Interviewer: An aspartate in a loop, flanked by nearby cysteines, marks this site on the target, a DksA/TraR C4-type zinc finger protein from Pseudomonadota.

The target reads: MSQALTAPQLDELKQRLLARRQELHAQMAQNRANLAPAENTAGSVSQDENARLANQTREVDTRLTALDADELARIDRALEAMDAGDYGLCDACGCAIPFERLKIEPMTQHCVACKSAWEHKKGIARA

The starting minibinder reads: PHLSAERIRRLRGMWRRQYPRIRREFPRLSRAAFERLVEEALAVASRGEPYDSFDHFVAERLNQ

The predicted pose of the binder on its target:
Amino acid sequence: MSQALTAPQLDELKQRLLARRQELHAQMAQNRANLAPAENTAGSVSQDENARLANQTREVDTRLTALDADELARIDRALEAMDAGDYGLCDACGCAIPFERLKIEPMTQHCVACKSAWEHKKGIARA
Amino acid sequence: PHLSAERIRRLRGMWRRQYPRIRREFPRLSRAAFERLVEEALAVASRGEPYDSFDHFVAERLNQ
């Protein structure tokens, strides 16, 4: 029997996604504040090492913001799927993904079999 | 490597419902062209050929 999510299971996962979404919005707002253009344009040679460190910090913060945006996009897609009635179905084969796996990774879009098949194809294609 | 008729119906519905989201990225994509991509993706899936995702399948066809 296909293991469709019950209404309580779906609601639990939805609440977790909404909470995580709120956390990501807060993190991205803080990172944007940290990345805001400062009036400290490079104008002093004695500040070269500080400028390098600031650039490295900004570069790391920019990568973290991109990762948060990617996770946010995946959360939004999962929430859209919940609204459409498509959540928890493998995007490659249409099988139901077990609740226990969705409980661990609510944004997963593929069953284990399809993920493994794609990994195998990538290995063959490189050969 | 056969998908059941039930599975095919499920995938078709799931993918067809994604047209509004996909059209935001590809604004000139007509409904008819999208429907043909859905059927092409179903043919690939029915043959058992693995692919990363429906999004990648669509992007590969439209970015060529």

What kind of evidence do we have?

Designer: Every structure and binding effect here is computed, with nothing measured. Substitutions are always in the 64-residue binder, and residues numbered above 64 belong to the target. Each step is compared with the template, the best design so far.

Interviewer: Take E to R at position 6, a first-helix residue with no lasting target contact. Does that improve binding?

Designer: No, it's predicted to be roughly neutral, so the template stays. Arginine finds no steady partner either, which probably explains why reversing the charge matters little.

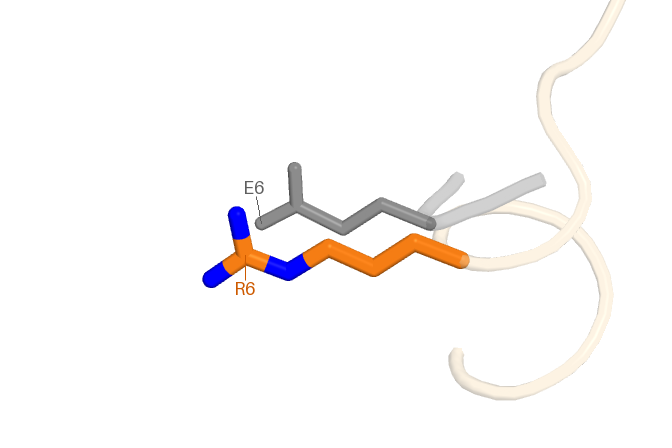
E to R at 6, with the old side chain gray and the new orange; target residues, blue in other close-ups, are too distant to appear. Only one of the repeated predictions is pictured each time, with dashes for its possible hydrogen bonds; the text counts only contacts that most of the models share.

Interviewer: W15 hydrogen-bonds to D91's side chain and backbone. Would binding be better or worse after W to F at position 15?

Designer: Worse, the prediction says, with no reliable placement on the target. Phenylalanine lacks tryptophan's ring NH, so losing that donor is a plausible cause.

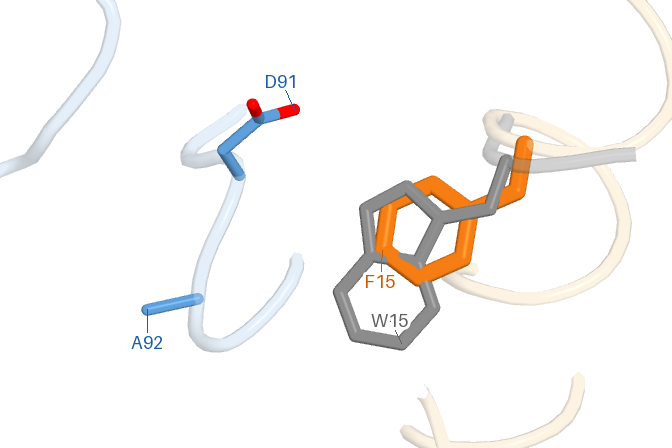
W to F at 15, beside target D91 and A92.

Interviewer: M14 rests against D86 and L89, while loop residue D52 touches W118 and makes a backbone hydrogen bond to H110. Are M to E at position 14 and D to E at position 52 likely to strengthen binding?

Designer: No, predicted binding is far weaker, and the pose is uncertain. E14 might repel D86, but either substitution could contribute.

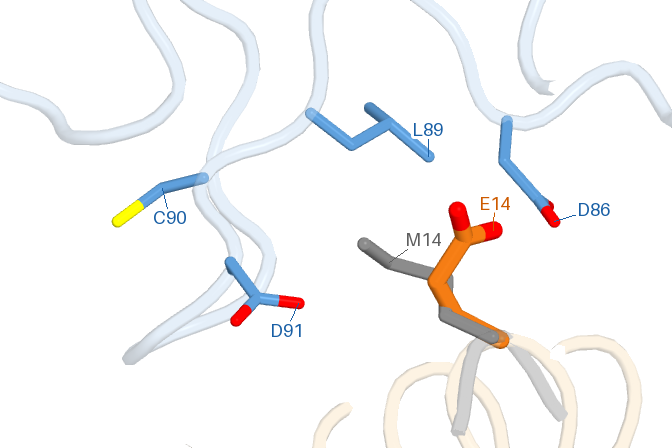
M to E at 14, overlaid on the template's pose near target D86 and L89.

Interviewer: R7 hydrogen-bonds to C93's backbone and touches G94 and C95; R21 lies against the similarly charged R77. Following R to Y at position 7 and R to W at position 21, how does the binder compare?

Designer: It's predicted to bind far worse, with no convincing pose. Bulky rings may fit poorly where flexible chains sit, though their effects aren't separated.

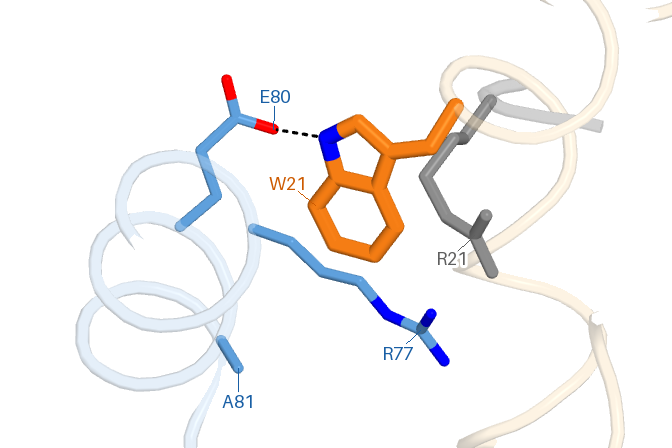
R to W at 21, near target R77 and E80.

Interviewer: R10 touches L89 and G94, hydrogen-bonding to the latter's backbone. Does R to H at position 10 improve binding?

Designer: No, it makes modelled binding worse. No dependable pose emerges, so contacts can't explain why.

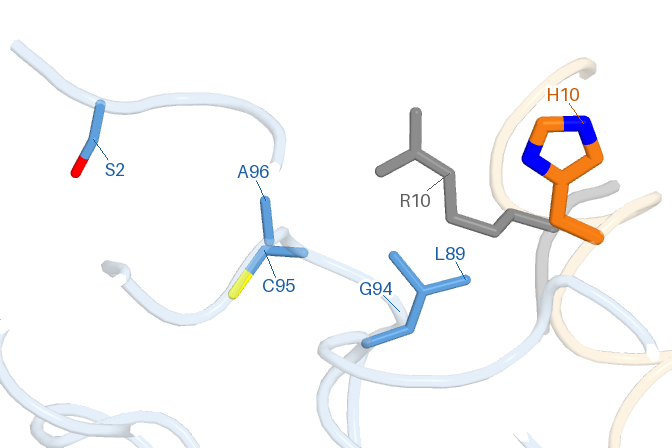
R to H at 10, near target L89 and G94.

Interviewer: R7 meets C93 through C95, and M14 meets D86 and L89. Is binding better or worse after R to N at position 7 and M to S at position 14?

Designer: Neither, it's expected to be similar, so the template stands. N7 keeps the C93 bond and G94 contact, while S14 reaches only D86. L11 trades A92 for D91, R10 stops packing against G94, and R24 loses its salt bridge with E80. The surviving loop contacts may suffice.

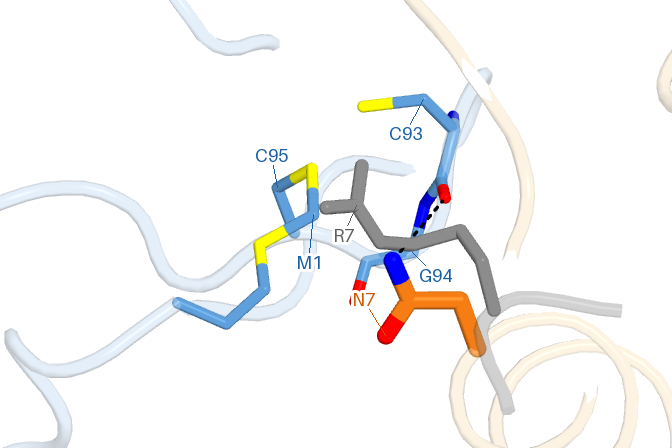
R to N at 7, alongside target C93, G94 and C95.

Interviewer: Loop residue S53 only grazes D91 and H110. Is S to L at position 53 likely to strengthen binding?

Designer: Yes, the predicted gain is large, and this becomes the template. Leucine settles against D91, Q109 and H110, probably filling space that serine leaves open.

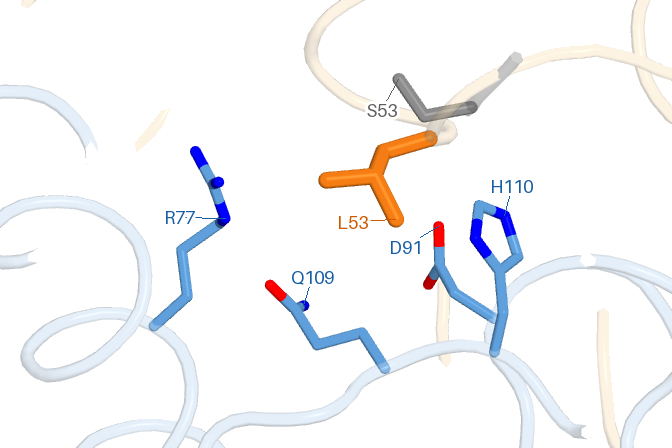
S to L at 53, with target D91, Q109 and H110.

Interviewer: R17 forms a salt bridge with D86, second-helix A45 brushes A92, and loop residue Y51 touches A92 and hydrogen-bonds to the D91 and A92 backbones. How does the binder compare following R to D at position 17, A to E at position 45 and Y to F at position 51?

Designer: Far worse in the prediction, with its placement unresolved. D17 could repel D86, E45 could crowd the target loop, and F51 lacks a hydroxyl. Any might contribute.

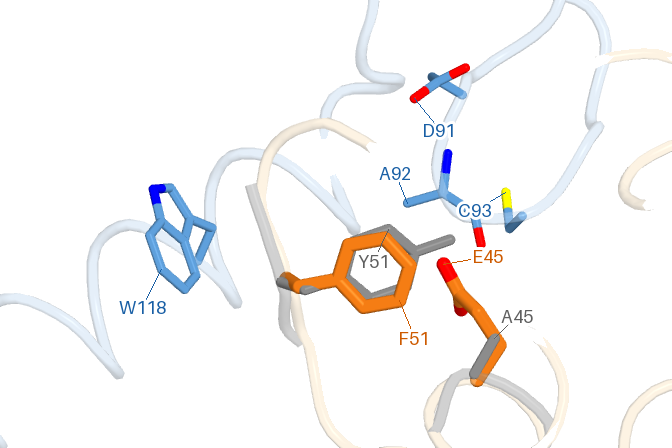
Y to F at 51 and A to E at 45, overlaid on the template's pose near target D91 and A92.

Interviewer: R7 now leans on G94 and C95, and R17 pairs with D86. Do R to K at position 7 and R to M at position 17 improve binding?

Designer: No, computed binding is far worse, without a trustworthy pose. Methionine can't form the salt bridge, a plausible cost, though lysine may matter too.

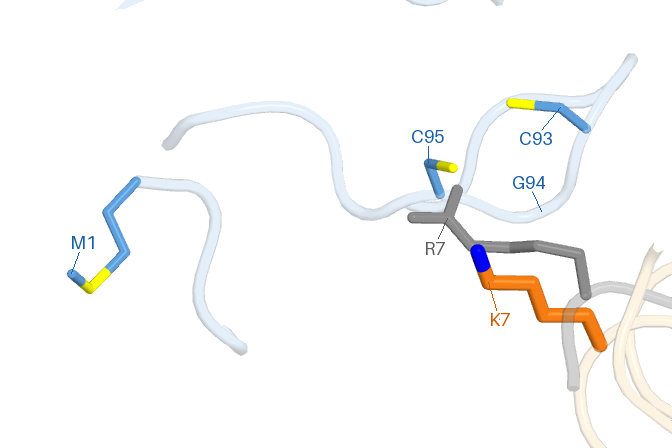
R to K at 7, near target C93, G94 and C95.

Interviewer: Besides R7 on G94 and C95, the template has Q18 hydrogen-bonded to D91, and D52 against H110 and W118. Would it bind better or worse with R to N at position 7, Q to R at position 18 and D to P at position 52?

Designer: Better, by prediction, and all three carry forward. N7 bonds to C93's backbone, R18 forms a salt bridge with D91, and P52 keeps W118 but drops the H110 bond. L11 gains D91, while R10's packing and W15's bond to the D91 backbone disappear. The new charge pair or a stiffer loop might outweigh those losses.

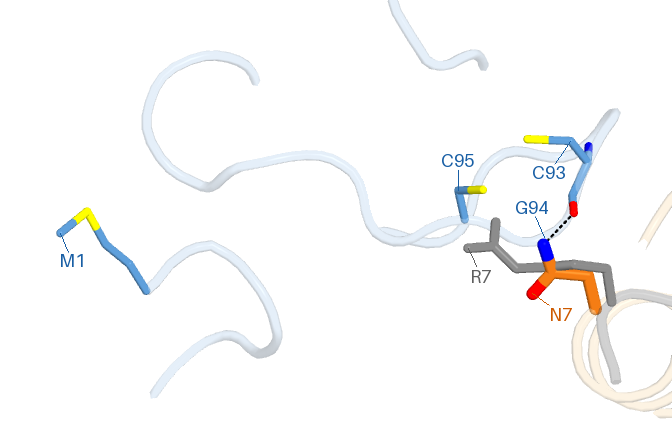
R to N at 7, beside target C93, G94 and C95.

Interviewer: R17 still pairs with D86. Is R to A at position 17 likely to strengthen binding?

Designer: No, it's predicted to weaken it greatly. Alanine makes no lasting contact. As a lone substitution, this strongly suggests the salt bridge matters.

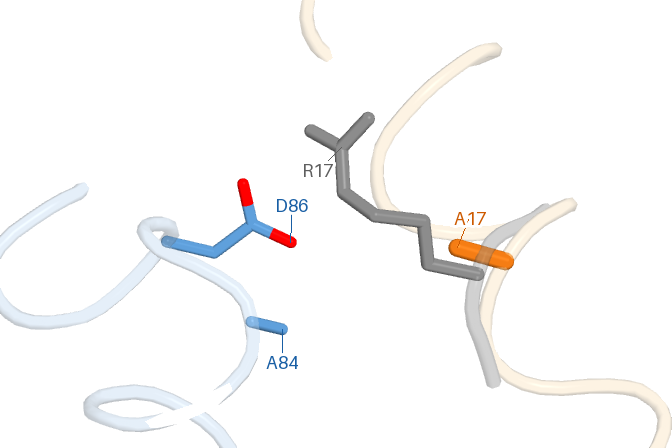
R to A at 17, with target A84 and D86.

Interviewer: Y51 sits against A92, and L53 against D91, Q109 and H110. Following Y to M at position 51 and L to T at position 53, how does binding compare?

Designer: It's modelled as better, making this the template. M51 skims A92, H110 and W118, and T53 rests on Q109. Elsewhere, N7 gains G94, W15 presses against D91, and D55 forms a salt bridge with R77. The pair may let the binder seat differently.

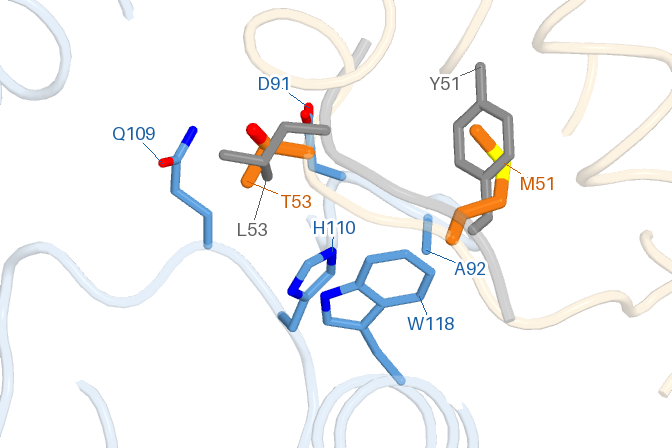
L to T at 53 and Y to M at 51, among target A92, Q109, H110 and W118.

Interviewer: L11 covers D91 through G94, M14 touches D86 and L89, and R21 lies against R77 while pairing with E80. Do L to Y at position 11, M to I at position 14 and R to K at position 21 improve binding?

Designer: No, the prediction is far worse and offers no reliable pose. Tyrosine may be too large against that loop, but the three effects are entangled.

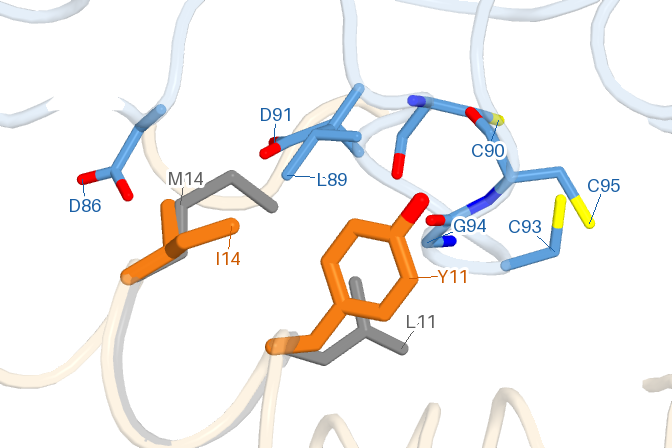
L to Y at 11 and M to I at 14, overlaid on the template's pose near target L89, D91 and G94.

Interviewer: D55, in the third helix, pairs with R77. Is binding better or worse after D to A at position 55?

Designer: Worse, according to the model. Alanine has no steady partner, so the missing salt bridge is the likely cost. Nearby, R10 replaces N7 in packing against G94, and W15 trades D91 packing for a bond to its backbone.

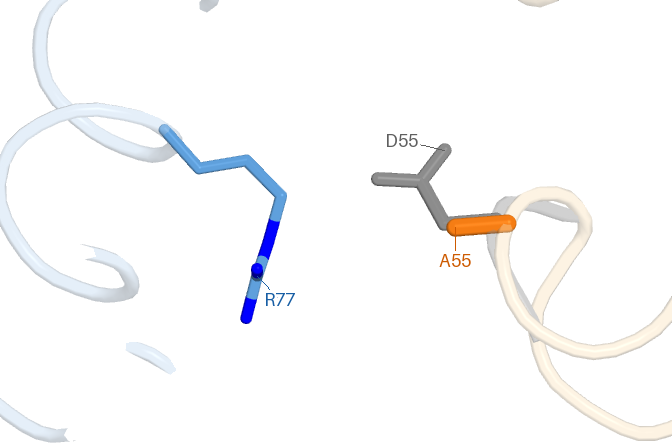
D to A at 55, with target R77.

Interviewer: R10 hydrogen-bonds to G94's backbone. Is R to L at position 10 likely to strengthen binding?

Designer: No, it's predicted to be neutral, and R10 stays. Leucine just brushes G94, while W15 regains its bond to D91's backbone. R10's hydrogen bond seems dispensable here.

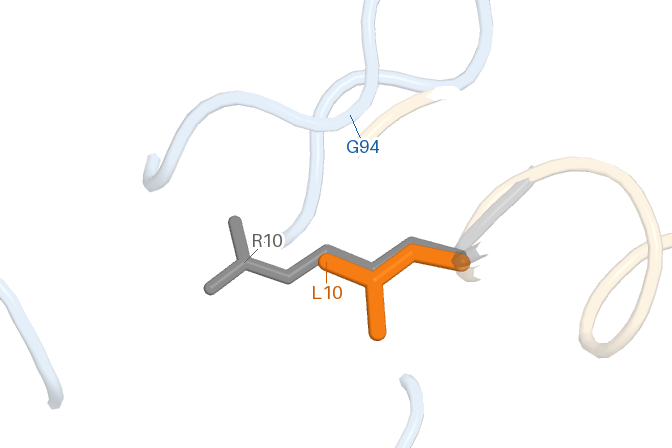
R to L at 10, beside target G94.

Interviewer: P52 touches W118, T53 touches Q109, and H56 has no regular partner. How does the binder compare following P to E at position 52, T to S at position 53 and H to D at position 56?

Designer: It's expected to bind worse. E52 keeps W118 and makes a backbone bond to H110, but S53 only skims D91, Q109 and H110. D56 stays unengaged, and W15 loses its D91 packing. A looser binder loop could be responsible.

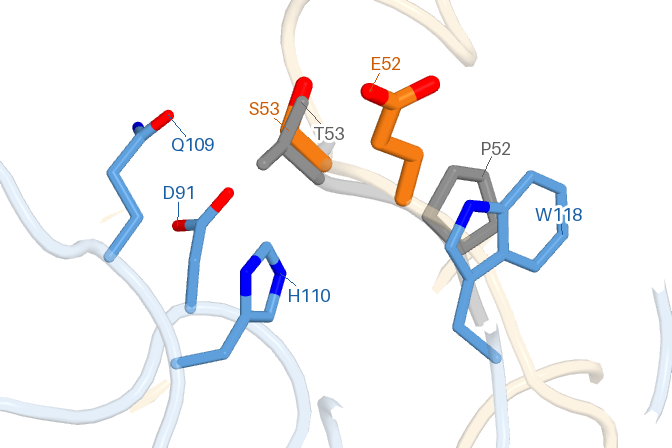
P to E at 52 and T to S at 53, near target Q109, H110 and W118.

Interviewer: L3, ahead of the first helix, rests on C93. Does L to I at position 3 improve binding?

Designer: No, predicted binding is about the same, so L3 stays. Isoleucine also contacts C93, and its similar size probably lets it do the same job.

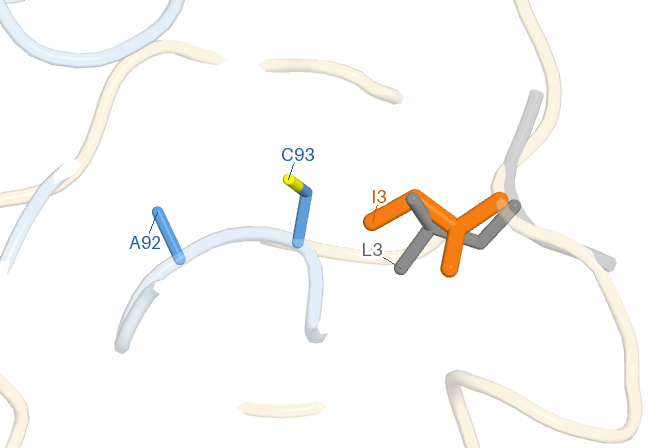
L to I at 3, near target A92 and C93.

Interviewer: R10 bonds to G94, L11 covers D91 through G94, and R17 pairs with D86. Would binding be better or worse after R to M at position 10, L to G at position 11 and R to H at position 17?

Designer: Far worse, as modelled. M10 reaches L89, H17 touches A84 and hydrogen-bonds to D86, and W15 regains D91's backbone, but G11 holds nothing. Losing both leucine's packing and the salt bridge probably outweighs those gains.

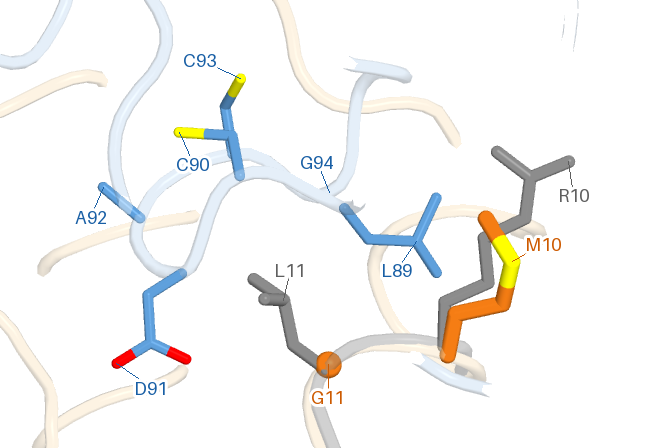
L to G at 11 and R to M at 10, along target L89 through G94.

Interviewer: Which design comes out best overall?

Designer: The template carrying N7, R18, M51, P52 and T53. It has a confidently modelled interface and is predicted to bind far better than the start.

Its sequence is: PHLSAENIRRLRGMWRRRYPRIRREFPRLSRAAFERLVEEALAVASRGEPMPTFDHFVAERLNQ

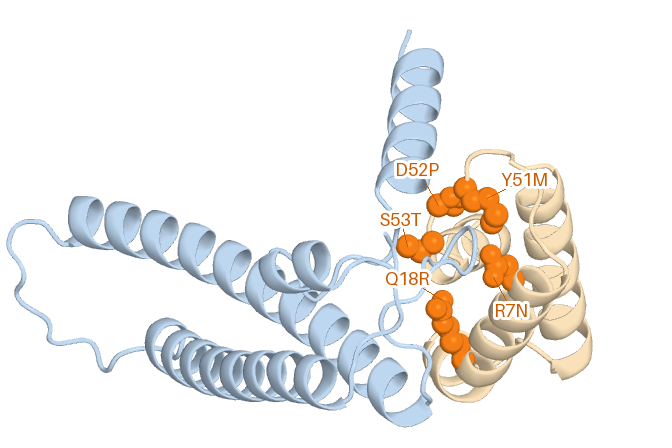
The final complex, with the target pale blue, the binder pale orange and side chains differing from the start as orange spheres.

Interviewer: So what does this target want from a binder?

Designer: The predictions favor a helix laid along the target's D86 to G94 stretch. Leucine at 11 covers the loop, tryptophan at 15 hydrogen-bonds to D91, and arginine at 17 pairs with D86. Beyond that helix, they favor aspartate at 55 facing R77, and leucine or threonine at 53 reaching Q109. Single substitutions support 15, 17, 53 and 55 most directly.

Asparagine at 7, arginine at 18 facing D91, methionine at 51 and proline at 52 against W118 are supported only in combination. Positions 3 and 6 tolerate the substitutions tried, and 10 accepts leucine, though histidine fares worse. The predictions advise against removing the charges at 17 and 55 or the donor at 15. More tentatively, they disfavor acids facing D86, and glycine or a bulky ring at 11.